# Changing a minibinder for an Endozoicomonas HPt domain-containing protein

The target is an HPt domain-containing protein from Endozoicomonas.

Target sequence: MLDLTNLQQITDGNRAMLNSLLSEFVRTTDSDLKDLANAVSSQQKDLITRLSHRIKGAASIVGASELAELTGELETKGKQAHPDDSSELLNKIIDCYNDVSKEIDLYK

Starting binder: SDKEELAEKLVELVDEFFAKPDRKSPEKAIKKIAKLFKKYPDYEHVLITFLIVIIFFLKPASSNSGKYSKKKIKKYRKKFKRIIKLLKKLD

Computed backbone of the complex, before any changes:
Amino acid sequence: MLDLTNLQQITDGNRAMLNSLLSEFVRTTDSDLKDLANAVSSQQKDLITRLSHRIKGAASIVGASELAELTGELETKGKQAHPDDSSELLNKIIDCYNDVSKEIDLYK
Amino acid sequence: SDKEELAEKLVELVDEFFAKPDRKSPEKAIKKIAKLFKKYPDYEHVLITFLIVIIFFLKPASSNSGKYSKKKIKKYRKKFKRIIKLLKKLD
Repeated sequence: MLDLTNLQQITDGNRAMLNSLLSEFVRTTDSDLKDLANAVSSQQKDLITRLSHRIKGAASIVGASELAELTGELETKGKQAHPDDSSELLNKIIDCYNDVSKEIDLYK
Repeated sequence: SDKEELAEKLVELVDEFFAKPDRKSPEKAIKKIAKLFKKYPDYEHVLITFLIVIIFFLKPASSNSGKYSKKKIKKYRKKFKRIIKLLKKLD
């Protein structure tokens, strides 16, 4: 579920501004998730940590709290030595993002 | 921390931007934001949000002479403060 409270307080009823913020979230997160999937498959630990942190921050701003929690979990795993469980968590992140992206499409 | 350092730089940018909002102020603000994107890549979405709000402040439909009302300036300062508060609450 997408909680737009933060963005609505910033945009204050300006629908064009809200749509621009949501569109940029989708554009940049689509790109970051492609990079994150590659980093997970290549076991690039530092990149997993950075990309998870970026997506977590973006998700927090748009009010996608489950996405922020899941990416926070993956960020923590990236800081550990040799995490092997990243593909399952990545799949959960992708499924959650797909639900968020569909909800955003309904608002636009 | 990088988060606190960025928050301070954004406060300074807002104060500078609204001290003398003229036709050259948007270009200077965009250049400073571009440097912040390079220095703080982990906070890209905060910077994108900040940039979009600047762009909407500058939209010409609300300002034919390049002058901005005190009411619009106050409204947008509040928006930027909310973005900075969100940055401080990340992590």

None of these binders has been made or tested; every structure and binding effect is a computed prediction.

## L86A

Does L86A favour or disfavour binding? It is predicted to disfavour it strongly. Leu86, in the binder's fourth helix, rests against the target's Asn6, which alanine hardly reaches. The binder's Phe56 also loses the target's Asn14. Position 86 seems to need some bulk.

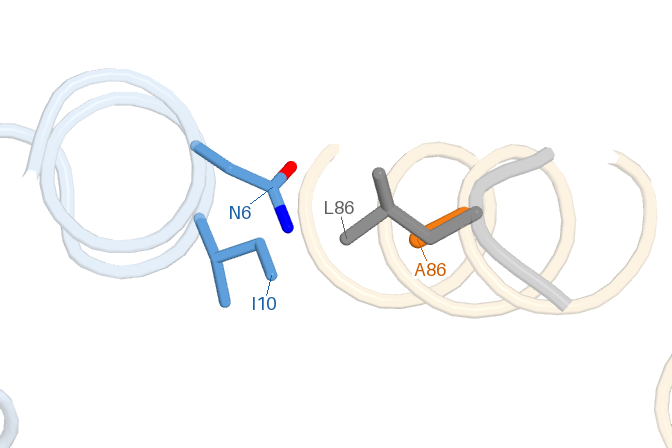
L86A beside the target's Asn6 and Ile10, with the old side chain gray, the new one orange and target residues blue. Each close-up shows one of several predicted models, with close polar atoms joined by dashes; the description keeps to bonds found in a majority of the models.

## I83Y

Does I83Y damage binding? It does, severely, in the prediction. Ile83, also in the fourth helix, makes a hydrophobic contact with the target's Ile10. With tyrosine, no reliable binding arrangement emerges, perhaps because the large polar ring cannot fit there.

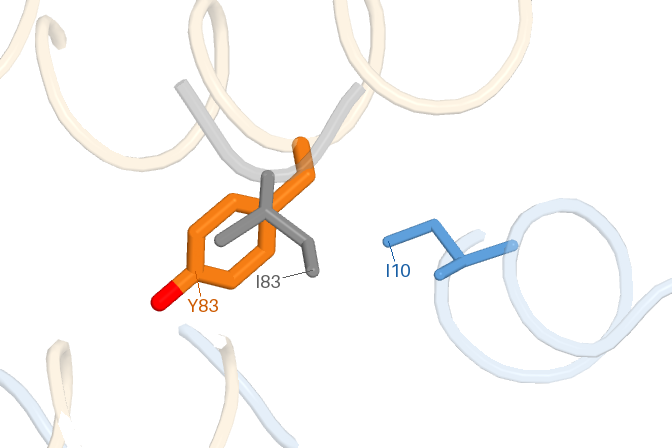
I83Y near the target's Ile10.

## F56A

Before F56A goes on an order sheet, would it hurt binding? Yes, predicted binding suffers badly. From the binder's third helix, Phe56 spreads across the target's Asn14, Ala16, Met17 and Ser20. Alanine only grazes Met17, and the lost coverage probably explains the drop.

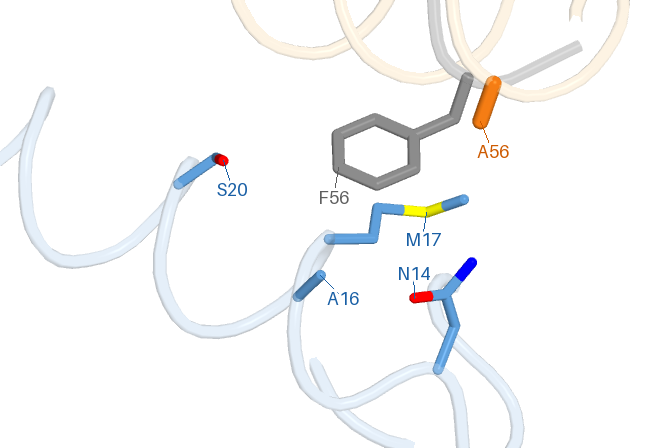
F56A with the target's Asn14, Ala16, Met17 and Ser20.

## H45W

Is H45W good or bad for binding? Neither, as modelled. His45, early in the third helix, touches the target's Ala58 and Ile61. Tryptophan keeps these, adds Glu24 and Phe25, and hydrogen-bonds to Thr28. However, the binder's Pro41 loses its backbone hydrogen bond to the target's Arg54, and Phe56 again loses Asn14. Gains and losses may cancel, and histidine stays.

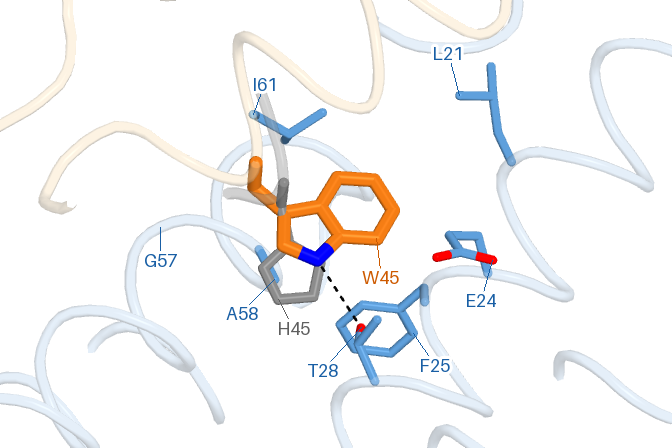
H45W among the target's Glu24, Phe25, Thr28, Ala58 and Ile61.

## F56H

Does binding suffer with F56H? It is predicted to, though less than with alanine. Histidine holds the target's Ala16 and Met17 but gives up Asn14 and Ser20. A smaller, more polar ring apparently replaces only part of what phenylalanine provides.

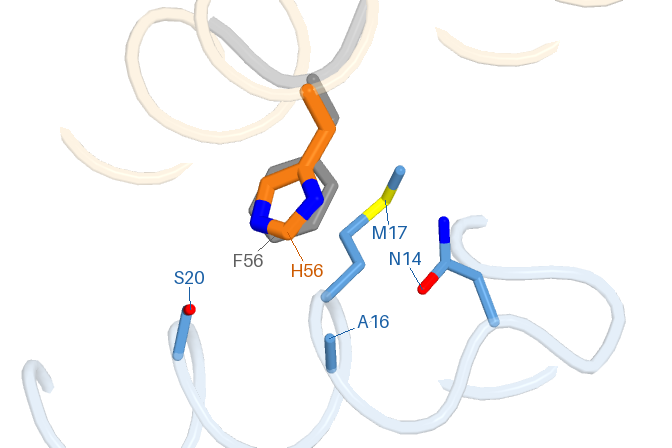
F56H with the target's Asn14, Ala16, Met17 and Ser20.

## E44R

Would E44R hurt binding? No, it is computed to be essentially neutral. Glu44, in the third helix, forms a salt bridge with the target's Arg54 but lies near its negative Asp32. Arginine still leans on Arg54, now positive against positive. Each charge thus has an unfriendly neighbour, which may explain the tie. Glutamate stays.

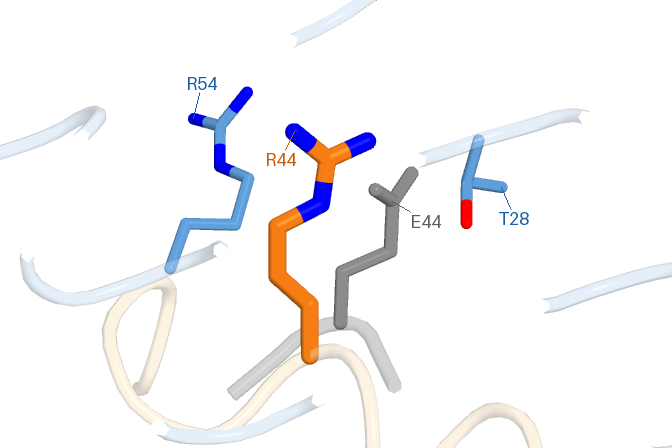
E44R near the target's Thr28 and Arg54.

## V53Q

Does V53Q help or hinder binding? It hinders predicted binding greatly. Val53, in the third helix, only brushes the target's Ile10 and Met17, yet glutamine leaves the model without a convincing complex. Such light contacts explain little; a longer polar chain may be hard to bury among these hydrophobic neighbours.

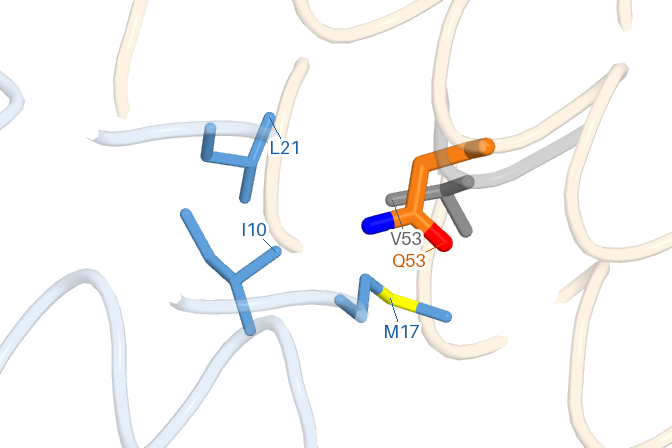
V53Q near the target's Ile10, Met17 and Leu21.

## R82Q

Does R82Q damage binding? It doesn't; modelled binding is stable. Arg82, in the fourth helix, lies against the target's Gln9 and hydrogen-bonds to its backbone. Glutamine keeps the contact without the bond, suggesting that neither the bond nor the charge is essential. The change is not kept.

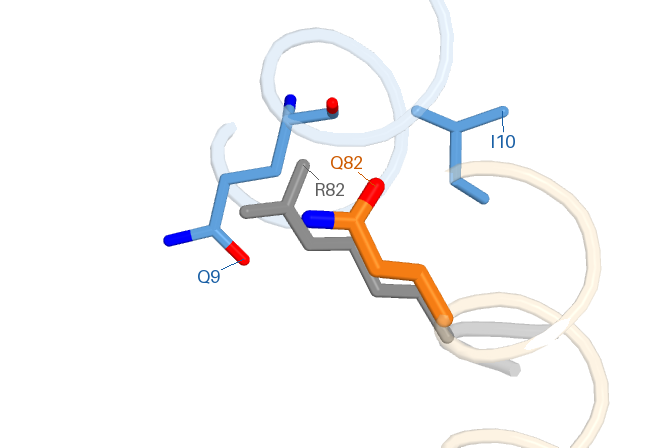
R82Q beside the target's Gln9 and Ile10.

## K75N

Is there any harm in K75N? No, the prediction is about level. Lys75, in the fourth helix, scarcely meets the target's Asp12, and asparagine makes no lasting contact, so there seems little to lose. The working design is still the starting binder.

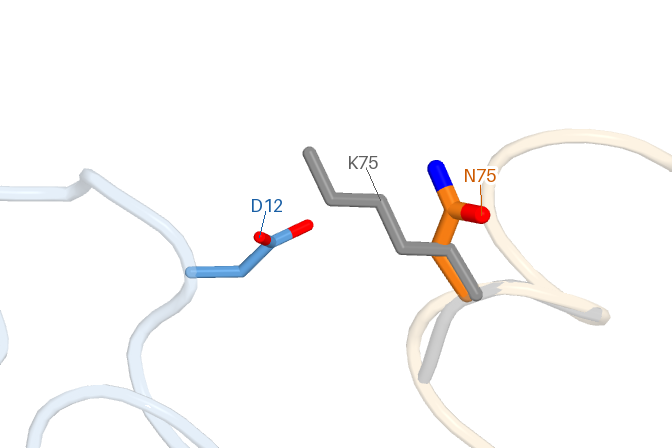
K75N near the target's Asp12.

## T49H+L86Q

Does T49H+L86Q favour or disfavour binding? The pair is predicted to disfavour it heavily. Thr49, in the third helix, sits against the target's Leu21, and Leu86 against its Asn6. After both changes, no dependable complex is found. Histidine may crowd Leu21, or glutamine may replace leucine poorly; this round cannot separate them.

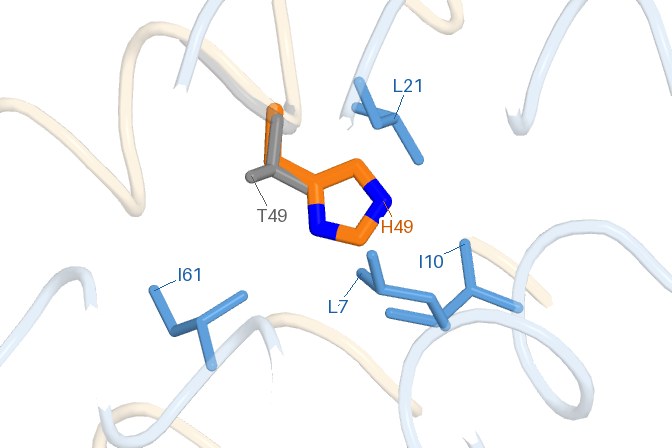
T49H, overlaid on the earlier design's pose, with the target's Leu7, Ile10, Leu21 and Ile61.

## I52Y+F56I

Does I52Y+F56I damage binding? It does; predicted binding falls sharply. Ile52 covers the target's Ser20, Leu21 and Glu24, one helical turn from Phe56. The variant has no trustworthy placement on the target. Losing phenylalanine is a plausible cause, given the earlier changes at 56, but tyrosine at 52 could also be too bulky.

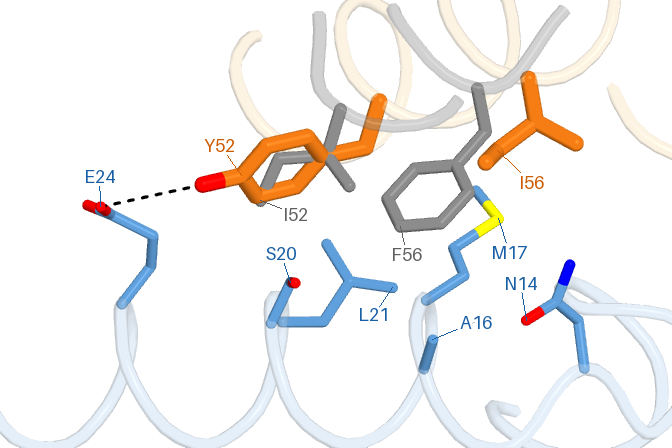
I52Y+F56I with the target's Asn14, Ala16, Met17, Ser20, Leu21 and Glu24.

## R82Y

Before ordering R82Y, should we expect it to hurt binding? No, it is actually predicted to help. Tyrosine gives up arginine's hydrogen bond to the backbone of the target's Gln9, but lies across Asn6, Gln9 and Ile10 and hydrogen-bonds to Asn6. A broad ring with a polar tip seems to suit this partly polar surface better than arginine or glutamine. R82Y joins the working design.

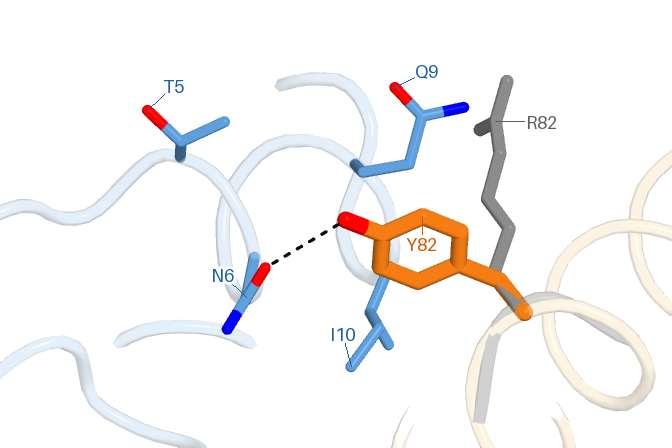
R82Y with the target's Thr5, Asn6, Gln9 and Ile10.

## H45Y+T49A

Which way does H45Y+T49A move binding? The prediction favours it. In the working design, His45 touches the target's Phe25, Ala58 and Ile61. Tyrosine adds Glu24 and Val62 and hydrogen-bonds to the backbone of Leu21, while the binder's Ala49 largely withdraws from Leu21. Elsewhere, the binder's Tyr43 gains a hydrogen bond to the target's His53, and its Lys79 reaches the target's Met17.

Alanine may make room for the tyrosine, but neither change is tried alone, so the credit belongs to the pair. Both are carried forward.

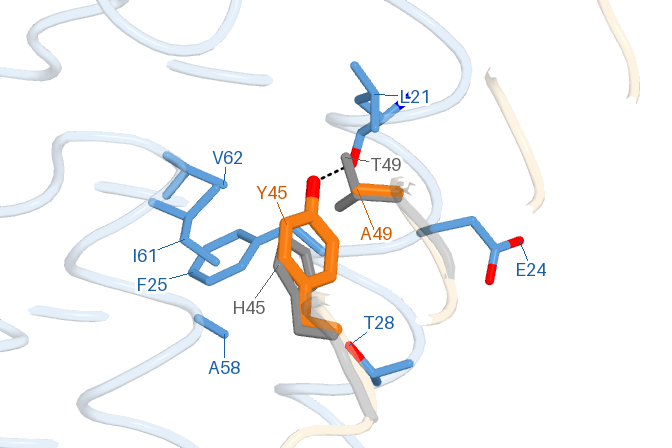
H45Y+T49A with the target's Leu21, Glu24, Phe25, Ala58, Ile61 and Val62.

## L86Y

Does L86Y damage binding? It doesn't; computed binding holds steady. Leu86 now touches the target's Asn6 and Ile61. Tyrosine keeps Asn6, trades Ile61 for Ile10 and hydrogen-bonds to Gln9, but the binder's Tyr82 loses its hold on Asn6. The two rings may compete for one patch. Leucine stays.

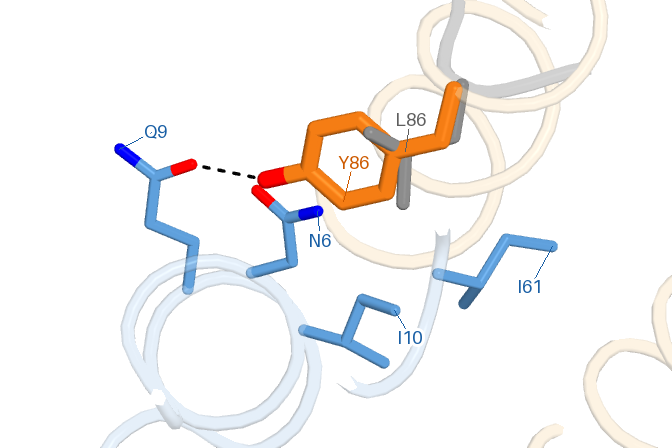
L86Y with the target's Asn6, Gln9, Ile10 and Ile61.

## D42G+Y45R

Would D42G+Y45R hurt binding? Yes, a great deal, as modelled. Asp42, in a binder loop, forms a salt bridge with the target's Arg50 and touches its His53; glycine loses the bridge and most of the contact. Arg45 gains a salt bridge to the target's Asp32 and a hydrogen bond to Thr28, but abandons Phe25, Ile61 and Val62 and approaches the positive Arg54.

The binder's Pro41 and Tyr43 also lose their hydrogen bonds. The new polar contacts apparently cannot repay these losses, though the blame cannot be divided between the changes.

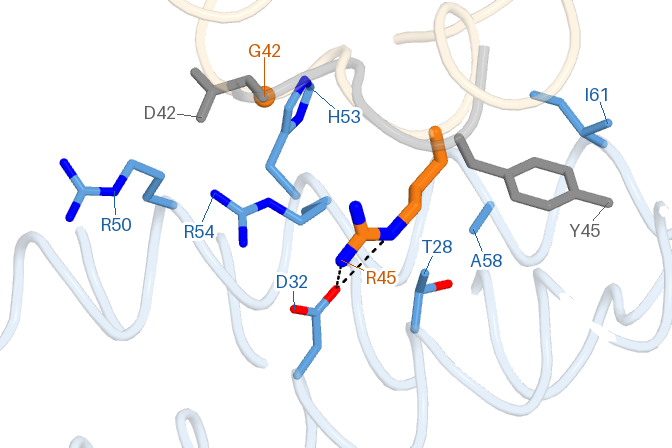
D42G+Y45R with the target's Thr28, Asp32, Arg50, His53, Arg54 and Ile61.

## Y43Q

Does Y43Q favour or disfavour binding? It is expected to disfavour it strongly. Tyr43, in the same binder loop, hydrogen-bonds to the target's His53. Glutamine can form hydrogen bonds too, but here it hardly touches His53, so tyrosine's reach and rigidity probably matter.

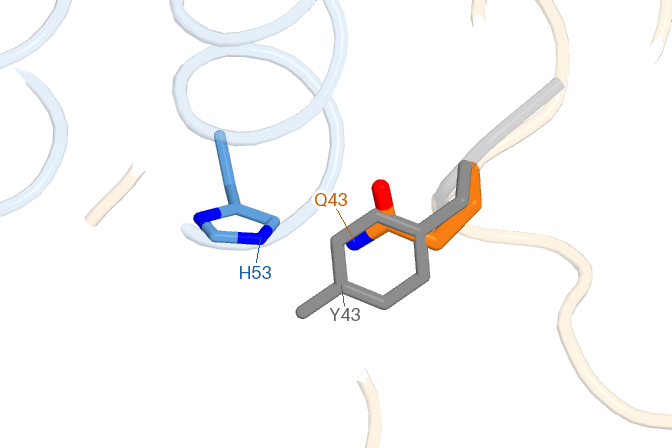
Y43Q beside the target's His53.

## K79W+I83F

Does K79W+I83F damage binding? It does; the predicted loss is large. Lys79, in the fourth helix, hydrogen-bonds to the backbone of the target's Ile10 and Thr11 and rests on Ile10 and Met17. Tryptophan keeps only the Ile10 contact, while Phe83 leaves Ile10 for the target's Ile61.

The binder's Tyr82 and Leu86 lose contacts too, and a new salt bridge from its Lys75 to the target's Asp12 is no rescue. Lost hydrogen bonds, crowding by the rings, or both may be responsible.

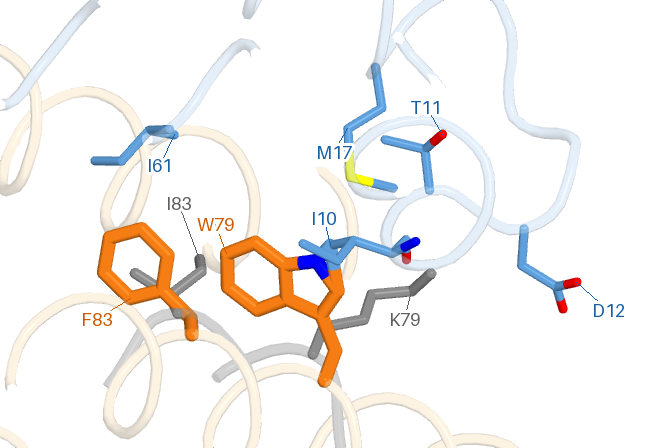
K79W+I83F with the target's Ile10, Thr11, Asp12, Met17 and Ile61.

## P41Y+D42W

Would ordering P41Y+D42W cost binding? Yes, predicted binding suffers greatly. The binder's Pro41 makes a backbone hydrogen bond to the target's Arg54, and Asp42 pairs with its Arg50. With aromatics at both loop positions, no credible complex appears. The acidic partner for Arg50 is gone, and losing proline may reshape the loop, but their shares are unknown.

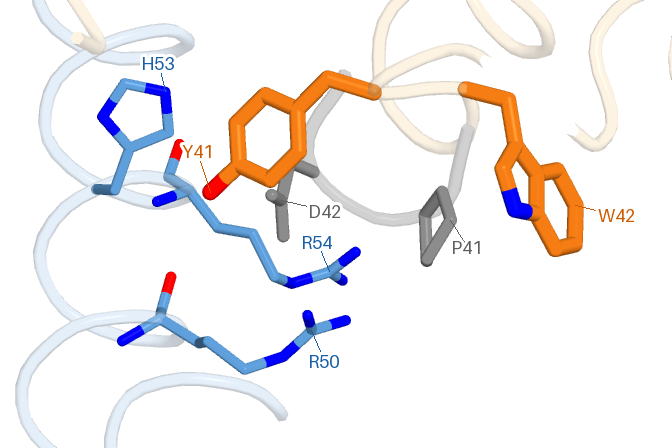
P41Y+D42W, overlaid on the earlier design's pose, with the target's Arg50, His53 and Arg54.

## The resulting design

The best design carries H45Y+T49A+R82Y. It is predicted to bind far better than the starting binder, with a confidently modelled interface.

Final binder: SDKEELAEKLVELVDEFFAKPDRKSPEKAIKKIAKLFKKYPDYEYVLIAFLIVIIFFLKPASSNSGKYSKKKIKKYRKKFKYIIKLLKKLD

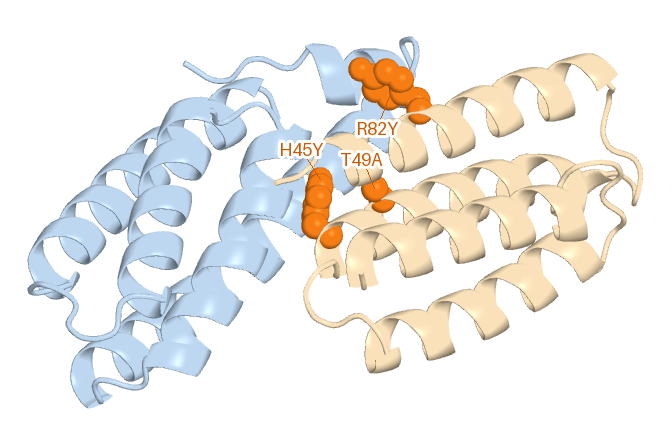
The whole final complex, with the target pale blue, the binder pale orange and the changed side chains as orange spheres.

## What this target wants

On the binder's third helix, the predictions favour phenylalanine at 56 over the target's Ala16 and Met17, and tyrosine at 45, paired with alanine at 49, against its Phe25, Ala58, Ile61 and Val62. The compact hydrophobic Ile52 and Val53 are best left in place.

On the fourth helix, they favour tyrosine at 82 across the target's Asn6, Gln9 and Ile10, supported by Lys79 bonding to the target's backbone, isoleucine at 83 and leucine or similar bulk at 86. In the loop, they favour keeping Pro41, Asp42 and Tyr43 facing the target's Arg54, Arg50 and His53, respectively. Binder positions 44 and 75 tolerate the changes tried.

The predictions argue against shrinking 56 or 86, glutamine at 43 or 53, and aromatics at 83. Combinations that remove Asp42 or Lys79 also fare poorly, and added contacts seem to bring little when neighbouring residues lose theirs.